# Reading a minibinder's interface with a bacterial VOC family protein

The starting design is an 86-residue minibinder that lays two helices against its target, a bacterial VOC family protein. All structures and binding effects described here come from computation; none is a laboratory measurement.

Target: MRSFHHMGLPTDERQPGEEYVAETKVYVTDPRAHRYKVEYLRYEPDTPVTGPVRDLPHIAYKVDDFETAMAEGKVLLGPFNPTPGLRVVFVEIDGAVVEFMEFERDSDLPWG

Starting design: SSELVRYAERLNRSFEKFAELAEDPEVAEYVAKNREMAGQILLNKIEAARASGRYTEEDIEELRRRRERLEEISMETRRRWRERNS

Predicted structure:
């Protein structure tokens, strides 16, 4: 089972409501606050994130079976925890970047 | 110059796949709207590239064609959804 969560869109332009994620050196917006579920990502020049995850948009799904979802593609980045209680992985499927998200408990998480 | 053209090409490929993944009308609409926003980001990069003087007219025209392709992908996404749900 999986459900659409958001789309990520890298940009060089500052966006209203950016919050900094030090682990990946990126400013992100909250997609739940956007009517079309966009997470803008503005990476710092020295971000450790490289390749397609850094450069391209992604589509993100909440999944029940994280390991099965991760096996659908070639792992590009992760798995890792961007915030406590949320584990994510970015995979490549047919040249596109897909993010899978595993929530520990939906009601207790900021992105749930 | 080839880096920006490759970016535009990969942007198009991404939205083609996202359109295939959009299996319900709400997701299809989000994909279409995100494509429009990505198109605006690409337009801004094209304007900056033209203003820089570091790109040939051929490169700029190729970028314009890639942006037009993004618009076509959005129309295809909506059409495929309608066909599946008609």

On the binder's helix 1, L11, F15 and F18 rest against the target's P57, and F18 also reaches its M7, H58 and I59. Binder K17 forms a salt bridge with target D94. Helix 2 runs past the target's F4, M7, L9 and Y36, and its K45 pairs with target D12.

Each variant mutates the incumbent, the best design so far, and is judged against it.

## 1. R10Y + A38V

What comes of a tyrosine on helix 1 and a valine on helix 2? The pair is predicted to impair binding. Binder Y10 leans on target L56 as arginine did, while the new valine only grazes the target's L9 and P57. Elsewhere, binder N44 loses its hydrogen bond to target E13, though other contacts appear, so no single cause stands out.

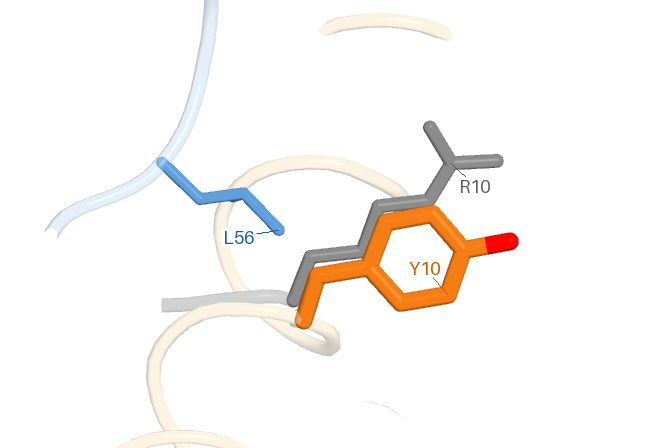
R10Y beside L56, with the old side chain in gray, the new one in orange and the target's residues in blue. Each close-up shows one of several predicted models, with close polar atoms joined by dashes; the discussion ignores those that don't recur across predictions.

## 2. F18R + K33G

Can arginine and glycine stand in for phenylalanine and lysine? The prediction is that they are very harmful, and no reliable pose emerges. Binder F18 had nestled among the target's M7, P57, H58 and I59, a largely nonpolar patch that probably suits a charge poorly. Glycine removes the side chain that lay on target Y36 and may also loosen helix 2.

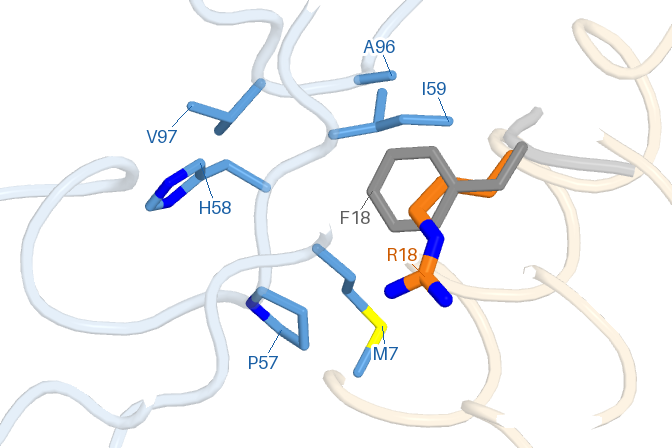
F18R among the target's M7, P57, H58 and I59.

## 3. F18K + N34E

What if each helix gains a charge? Binding is predicted to suffer. Of the phenylalanine's partners, binder K18 keeps only target I59. Binder E34 touches the target's M7, L9 and V38, but lacks asparagine's hydrogen bond to the backbone of target Y36. Both charges land on greasy surface, where shedding water is likely to be costly.

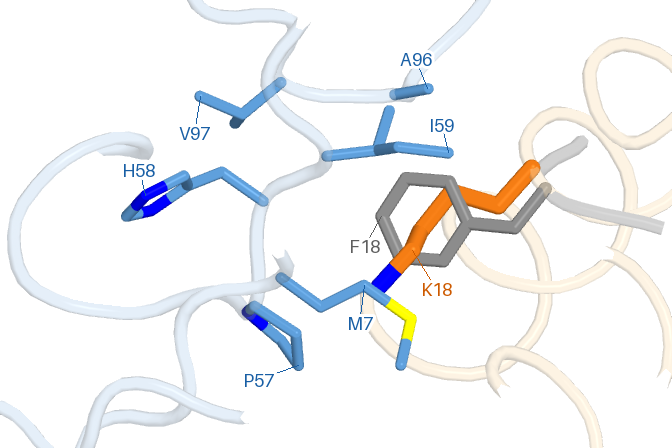
F18K with the target's M7, P57, H58 and I59.

## 4. L21F + Y30W

How do two larger, aromatic side chains fare? They are predicted to impair binding severely. Binder L21 hardly met the target, whereas F21 lies against its I59, Y61, I93 and V98. Binder W30 keeps tyrosine's partners, target F4, Y36 and K37. However, binder E20 now sits near the like-charged target D94, and binder M37 leaves target Y36. These shifts do not clearly explain so large a loss.

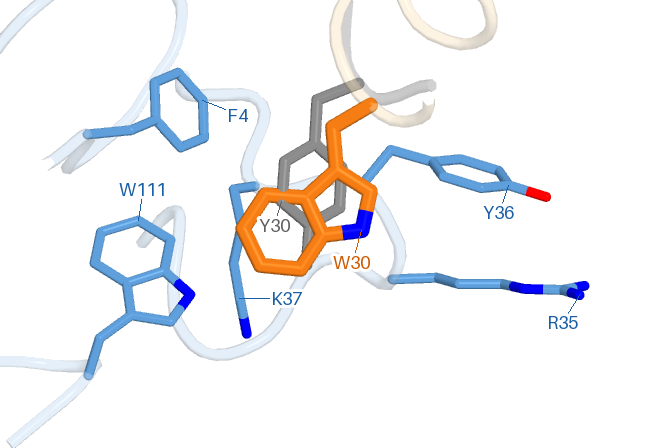
Y30W beside the target's F4, Y36 and K37.

## 5. L11F + F15Y

And if neighbouring turns of helix 1 both grow? The computed effect is strongly harmful. Both residues still touch target P57, but position 15 loses target M7. The added ring and hydroxyl may fit this nonpolar surface awkwardly, though their effects cannot be separated.

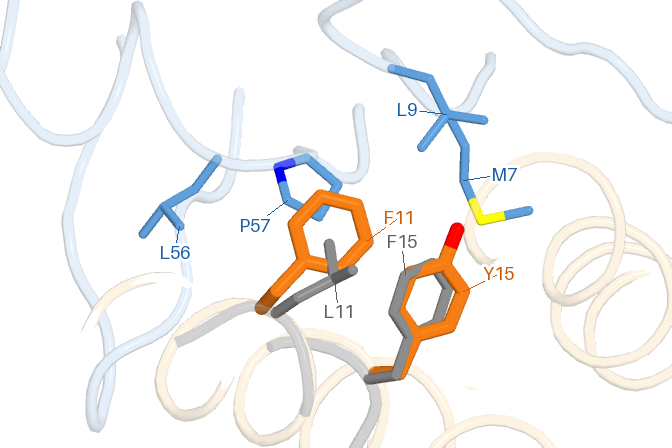
L11F + F15Y near the target's M7, L56 and P57.

## 6. S14L + Y30L

What does a leucine on each helix do? Predicted binding is greatly impaired. Binder L14 presses on the target's P57 and A96, which serine only brushed, while binder K17 loses A96, perhaps crowded out. Binder L30 holds the target's F4 and Y36 but lets go of its K37.

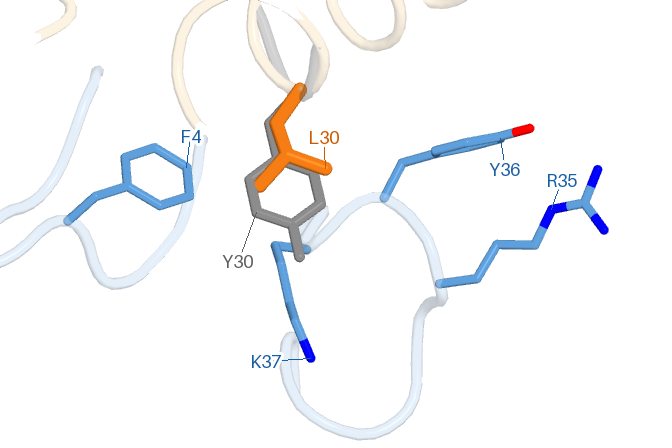
Y30L with the target's F4, Y36 and K37.

## 7. R10I + M37S

Suppose arginine becomes isoleucine and methionine becomes serine? This variant is predicted to be very harmful. Binder I10 still meets target L56. Binder M37 had spread across the target's H34, Y36 and V38, and serine trades all that for a hydrogen bond to target Y40. One polar link may be poor compensation for the lost packing.

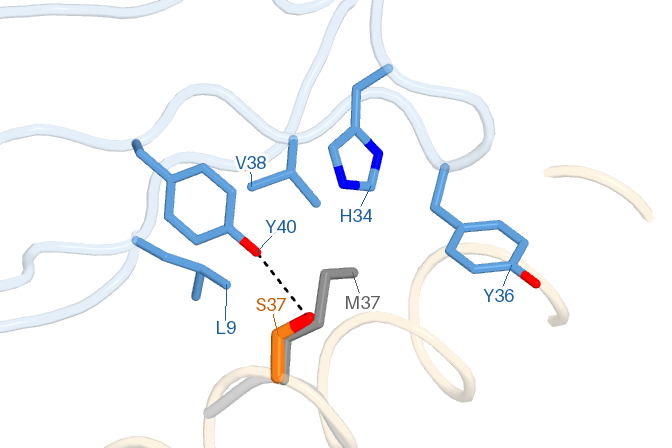
M37S with the target's H34, Y36, V38 and Y40.

## 8. Y7I + N34K

How does the binder take an isoleucine on helix 1 and a lysine on helix 2? Very badly: the pair is predicted to impair binding, and the complex cannot be modelled with confidence. Binder Y7 had only skimmed target D55, while N34 touched target M7 and bonded to the backbone of target Y36. A charge beside that methionine is a plausible culprit.

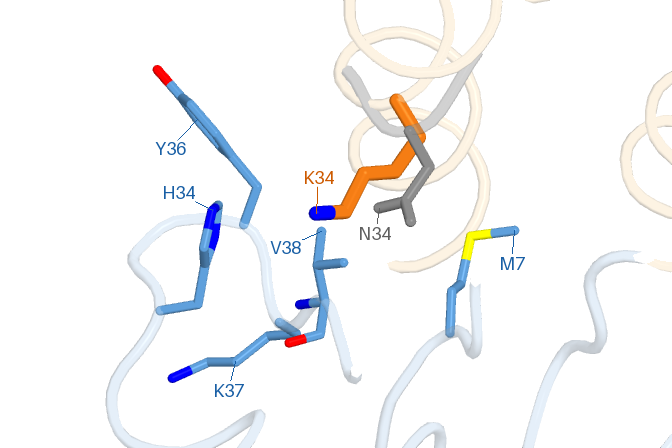
N34K laid onto the earlier design's pose, near the target's M7, Y36 and V38.

## 9. R10Y + K45A

What happens when two positive charges go? The change is predicted to be highly harmful, leaving no trustworthy pose. Alanine cannot make binder K45's salt bridge with target D12. Variant 1 also placed tyrosine where binder R10 meets target L56 and fared less badly, which casts suspicion on K45A, although the accompanying mutations differ.

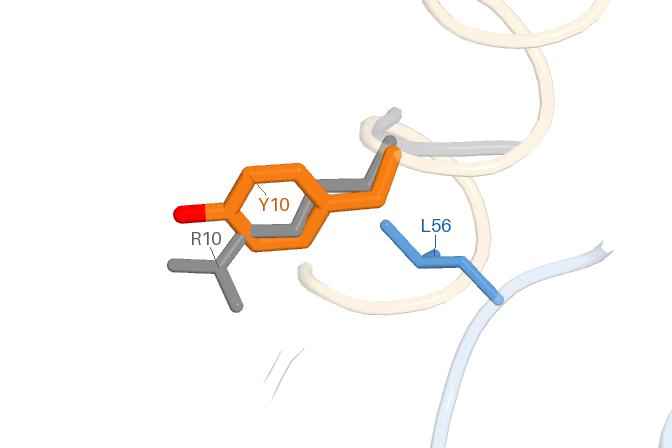
R10Y laid onto the earlier design's pose, beside the target's L56.

## 10. F15L + I41S

Will smaller side chains serve on both helices? They are predicted to impair binding sharply. Binder F15 had covered the target's M7 and P57, and binder I41 its L9; neither replacement keeps a stable contact. Hydrogen bonds from binder N34 and N44 vanish too, suggesting that helix 2 sits differently without this nonpolar support.

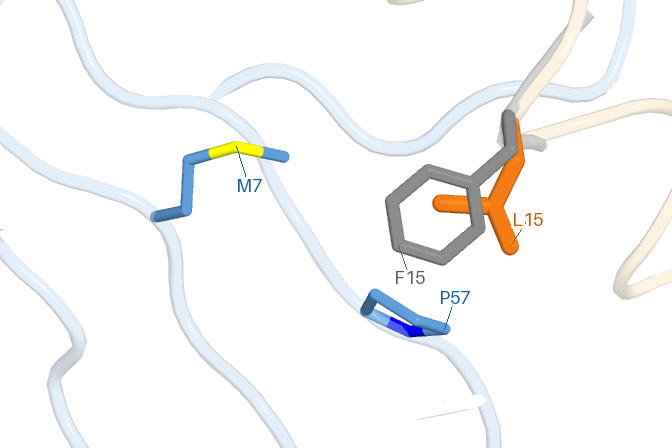
F15L beside the target's M7 and P57.

## 11. L11A + F15M

What about alanine and methionine on helix 1? Together they are predicted to be very harmful. Binder M15 preserves phenylalanine's contacts with the target's M7 and P57, but A11 scarcely reaches the P57 that leucine rested on. The shortened side chain at 11 is therefore the likelier cause.

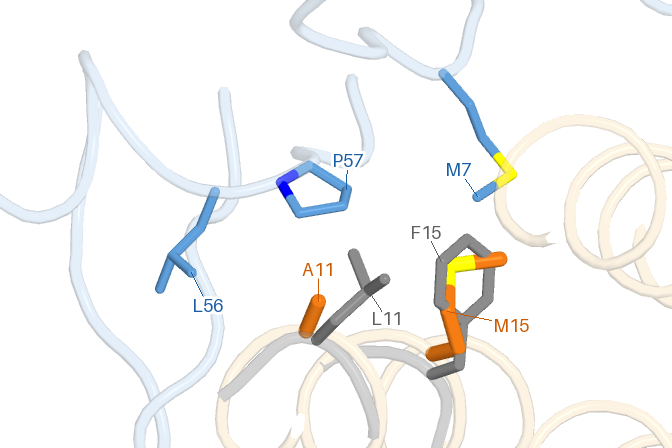
L11A + F15M with the target's M7, L56 and P57.

## 12. A38W + K45H

Where do tryptophan and histidine on helix 2 lead? To a large predicted impairment of binding, with no dependable pose. Binder A38 just grazed target L9, and the gap may be too narrow for tryptophan. Histidine, mostly uncharged, would also be a poor substitute in the salt bridge with target D12.

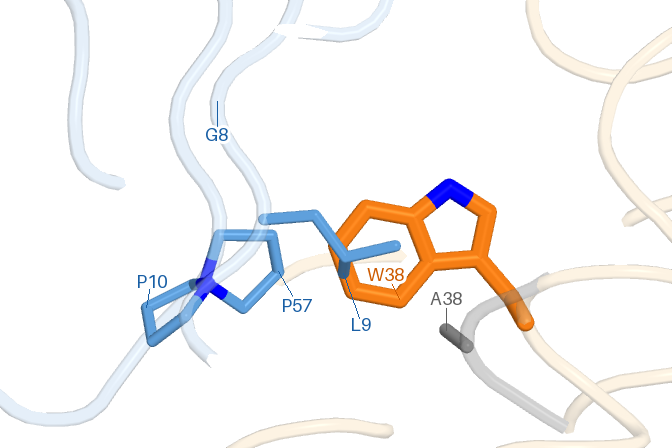
A38W laid onto the earlier design's pose, near the target's G8, L9, P10 and P57.

## 13. F18D + A38M

Do aspartate and methionine suit these positions? The pair is predicted to be severely harmful, and the binder's placement becomes uncertain. Aspartate would put a short, charged group where binder F18 covered the target's M7, P57 and I59, probably a poor exchange. Methionine may also crowd target L9.

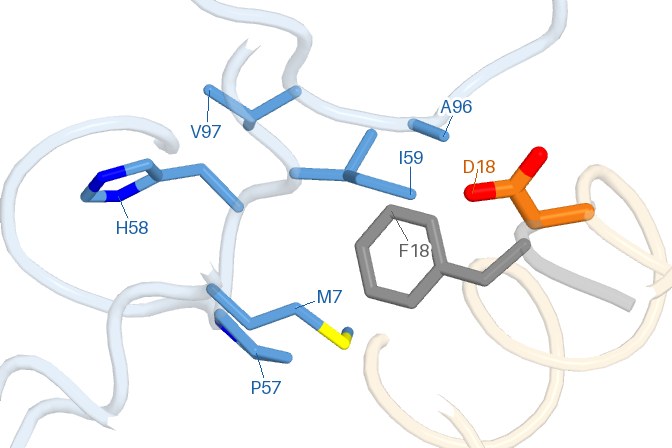
F18D laid onto the earlier design's pose, among the target's M7, P57, H58 and I59.

## 14. Y7W + Y30I

What follows from replacing two tyrosines? This is predicted to be helpful, and the variant becomes the incumbent, carrying both mutations forward. Tyrosine at 7 barely met target D55, but W7 hydrogen-bonds to its backbone, presumably through the ring NH. Binder I30 keeps the target's F4 and K37 and exchanges its Y36 for M7, a natural partner for a nonpolar side chain.

Binder L21 also gains a backbone hydrogen bond to target Y61, while binder F15 loses target M7. The L21 bond appeared in variants 1 and 3 too, so it is not sufficient alone. Either mutation could deserve the credit.

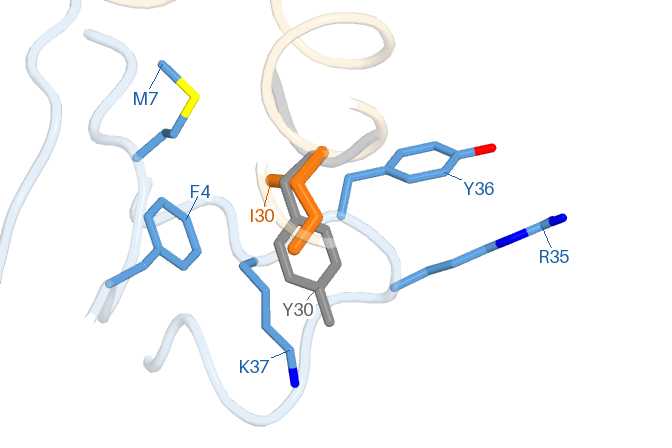
Y30I with the target's F4, M7, Y36 and K37.

## 15. F15M + N34F

What if helix 1 gives up a phenylalanine and helix 2 gains one? The pair is predicted to improve binding, and both mutations pass into a new incumbent. Binder M15 stays on target P57. Binder F34 forfeits asparagine's hydrogen bond but spreads over the target's M7, G8, L9, V38 and P57. Target G8 has no side chain, which may leave room for a flat ring. The broader packing makes N34F the likelier contributor, though it is not tested alone.

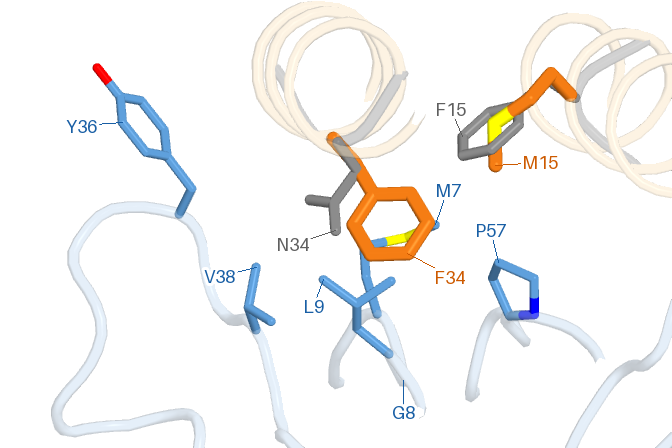
F15M + N34F with the target's M7, G8, L9, V38 and P57.

## 16. F18V + F34H

Can valine and histidine replace two phenylalanines? The exchange is predicted to be harmful. Binder V18 retains target I59 but loses its M7, P57, H58 and A96. Binder H34 hydrogen-bonds to the backbone of target G8, yet no longer reaches target V38. Even with a new salt bridge from binder R10 to target D55, polar gains apparently fail to repay the lost packing.

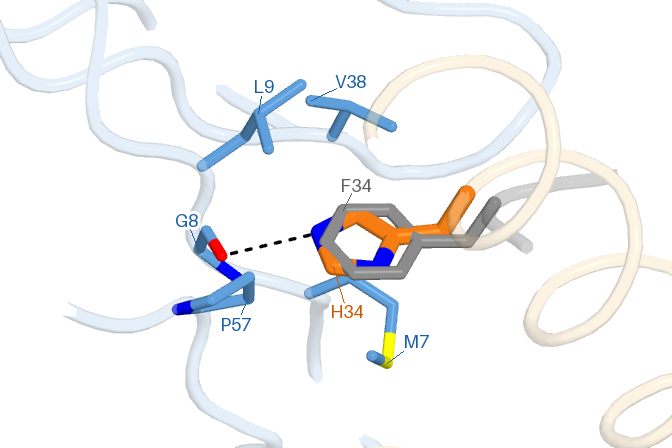
F34H with the target's M7, G8, L9, V38 and P57.

## 17. K17N + I30V

What results from shortening a lysine and an isoleucine? Binding is predicted to be heavily impaired. Binder N17 still touches the target's D94 and A96, but a backbone hydrogen bond replaces the salt bridge with D94. Binder V30 keeps target F4 and adds Y36, while neighbouring binder V31 loses target M7. Both the lost charge pair and the altered packing could matter.

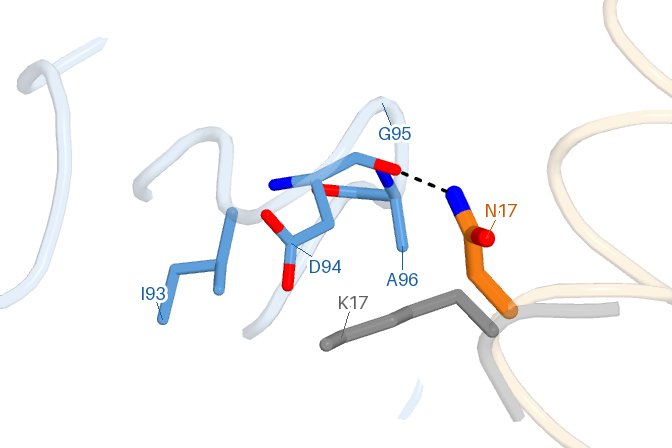
K17N beside the target's D94, G95 and A96.

## What this target asks of a binder

The best design is variant 15, carrying Y7W + F15M + Y30I + N34F. It is predicted to bind far better than the start, with a confidently modelled interface.

Final design: SSELVRWAERLNRSMEKFAELAEDPEVAEIVAKFREMAGQILLNKIEAARASGRYTEEDIEELRRRRERLEEISMETRRRWRERNS

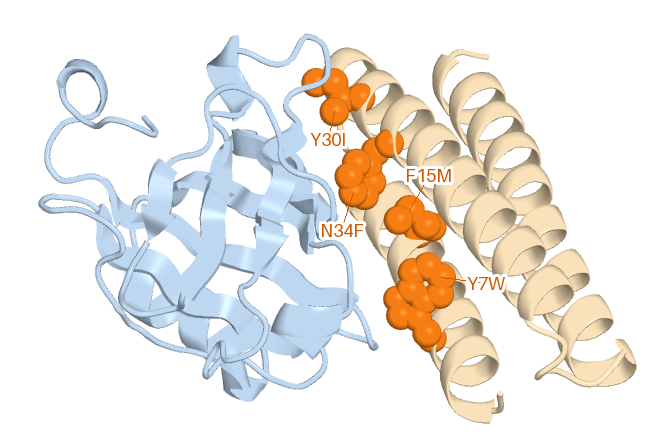
The whole final complex, with the target in pale blue, the binder in pale orange and the side chains that differ from the start as orange spheres.

Because mutations always come in pairs, lessons about single positions are inferences. The predictions favor a nonpolar core over the target's M7, L9, P57 and I59, with phenylalanines at binder positions 18 and 34. Around it they favor binder L11 and M15 on target P57, I30 on target F4, M37 on target V38 and Y40, and I41 on target L9.

The favored polar links run from binder W7 to the backbone of target D55, and from binder K17 to target D94. Binder R10, against target P52 and L56, is best left in place. Variants replacing binder K45 are predicted to fare badly, although its salt bridge is absent from the final model.

The predictions argue against charges at binder positions 18 and 34, small side chains at 11, 18, 37 and 41, and added bulk at 38. Fit seems to count for more than size or greasiness alone: tryptophan, leucine and valine at 30 all appear in poorer variants, and an extra hydrogen bond need not make up for lost packing.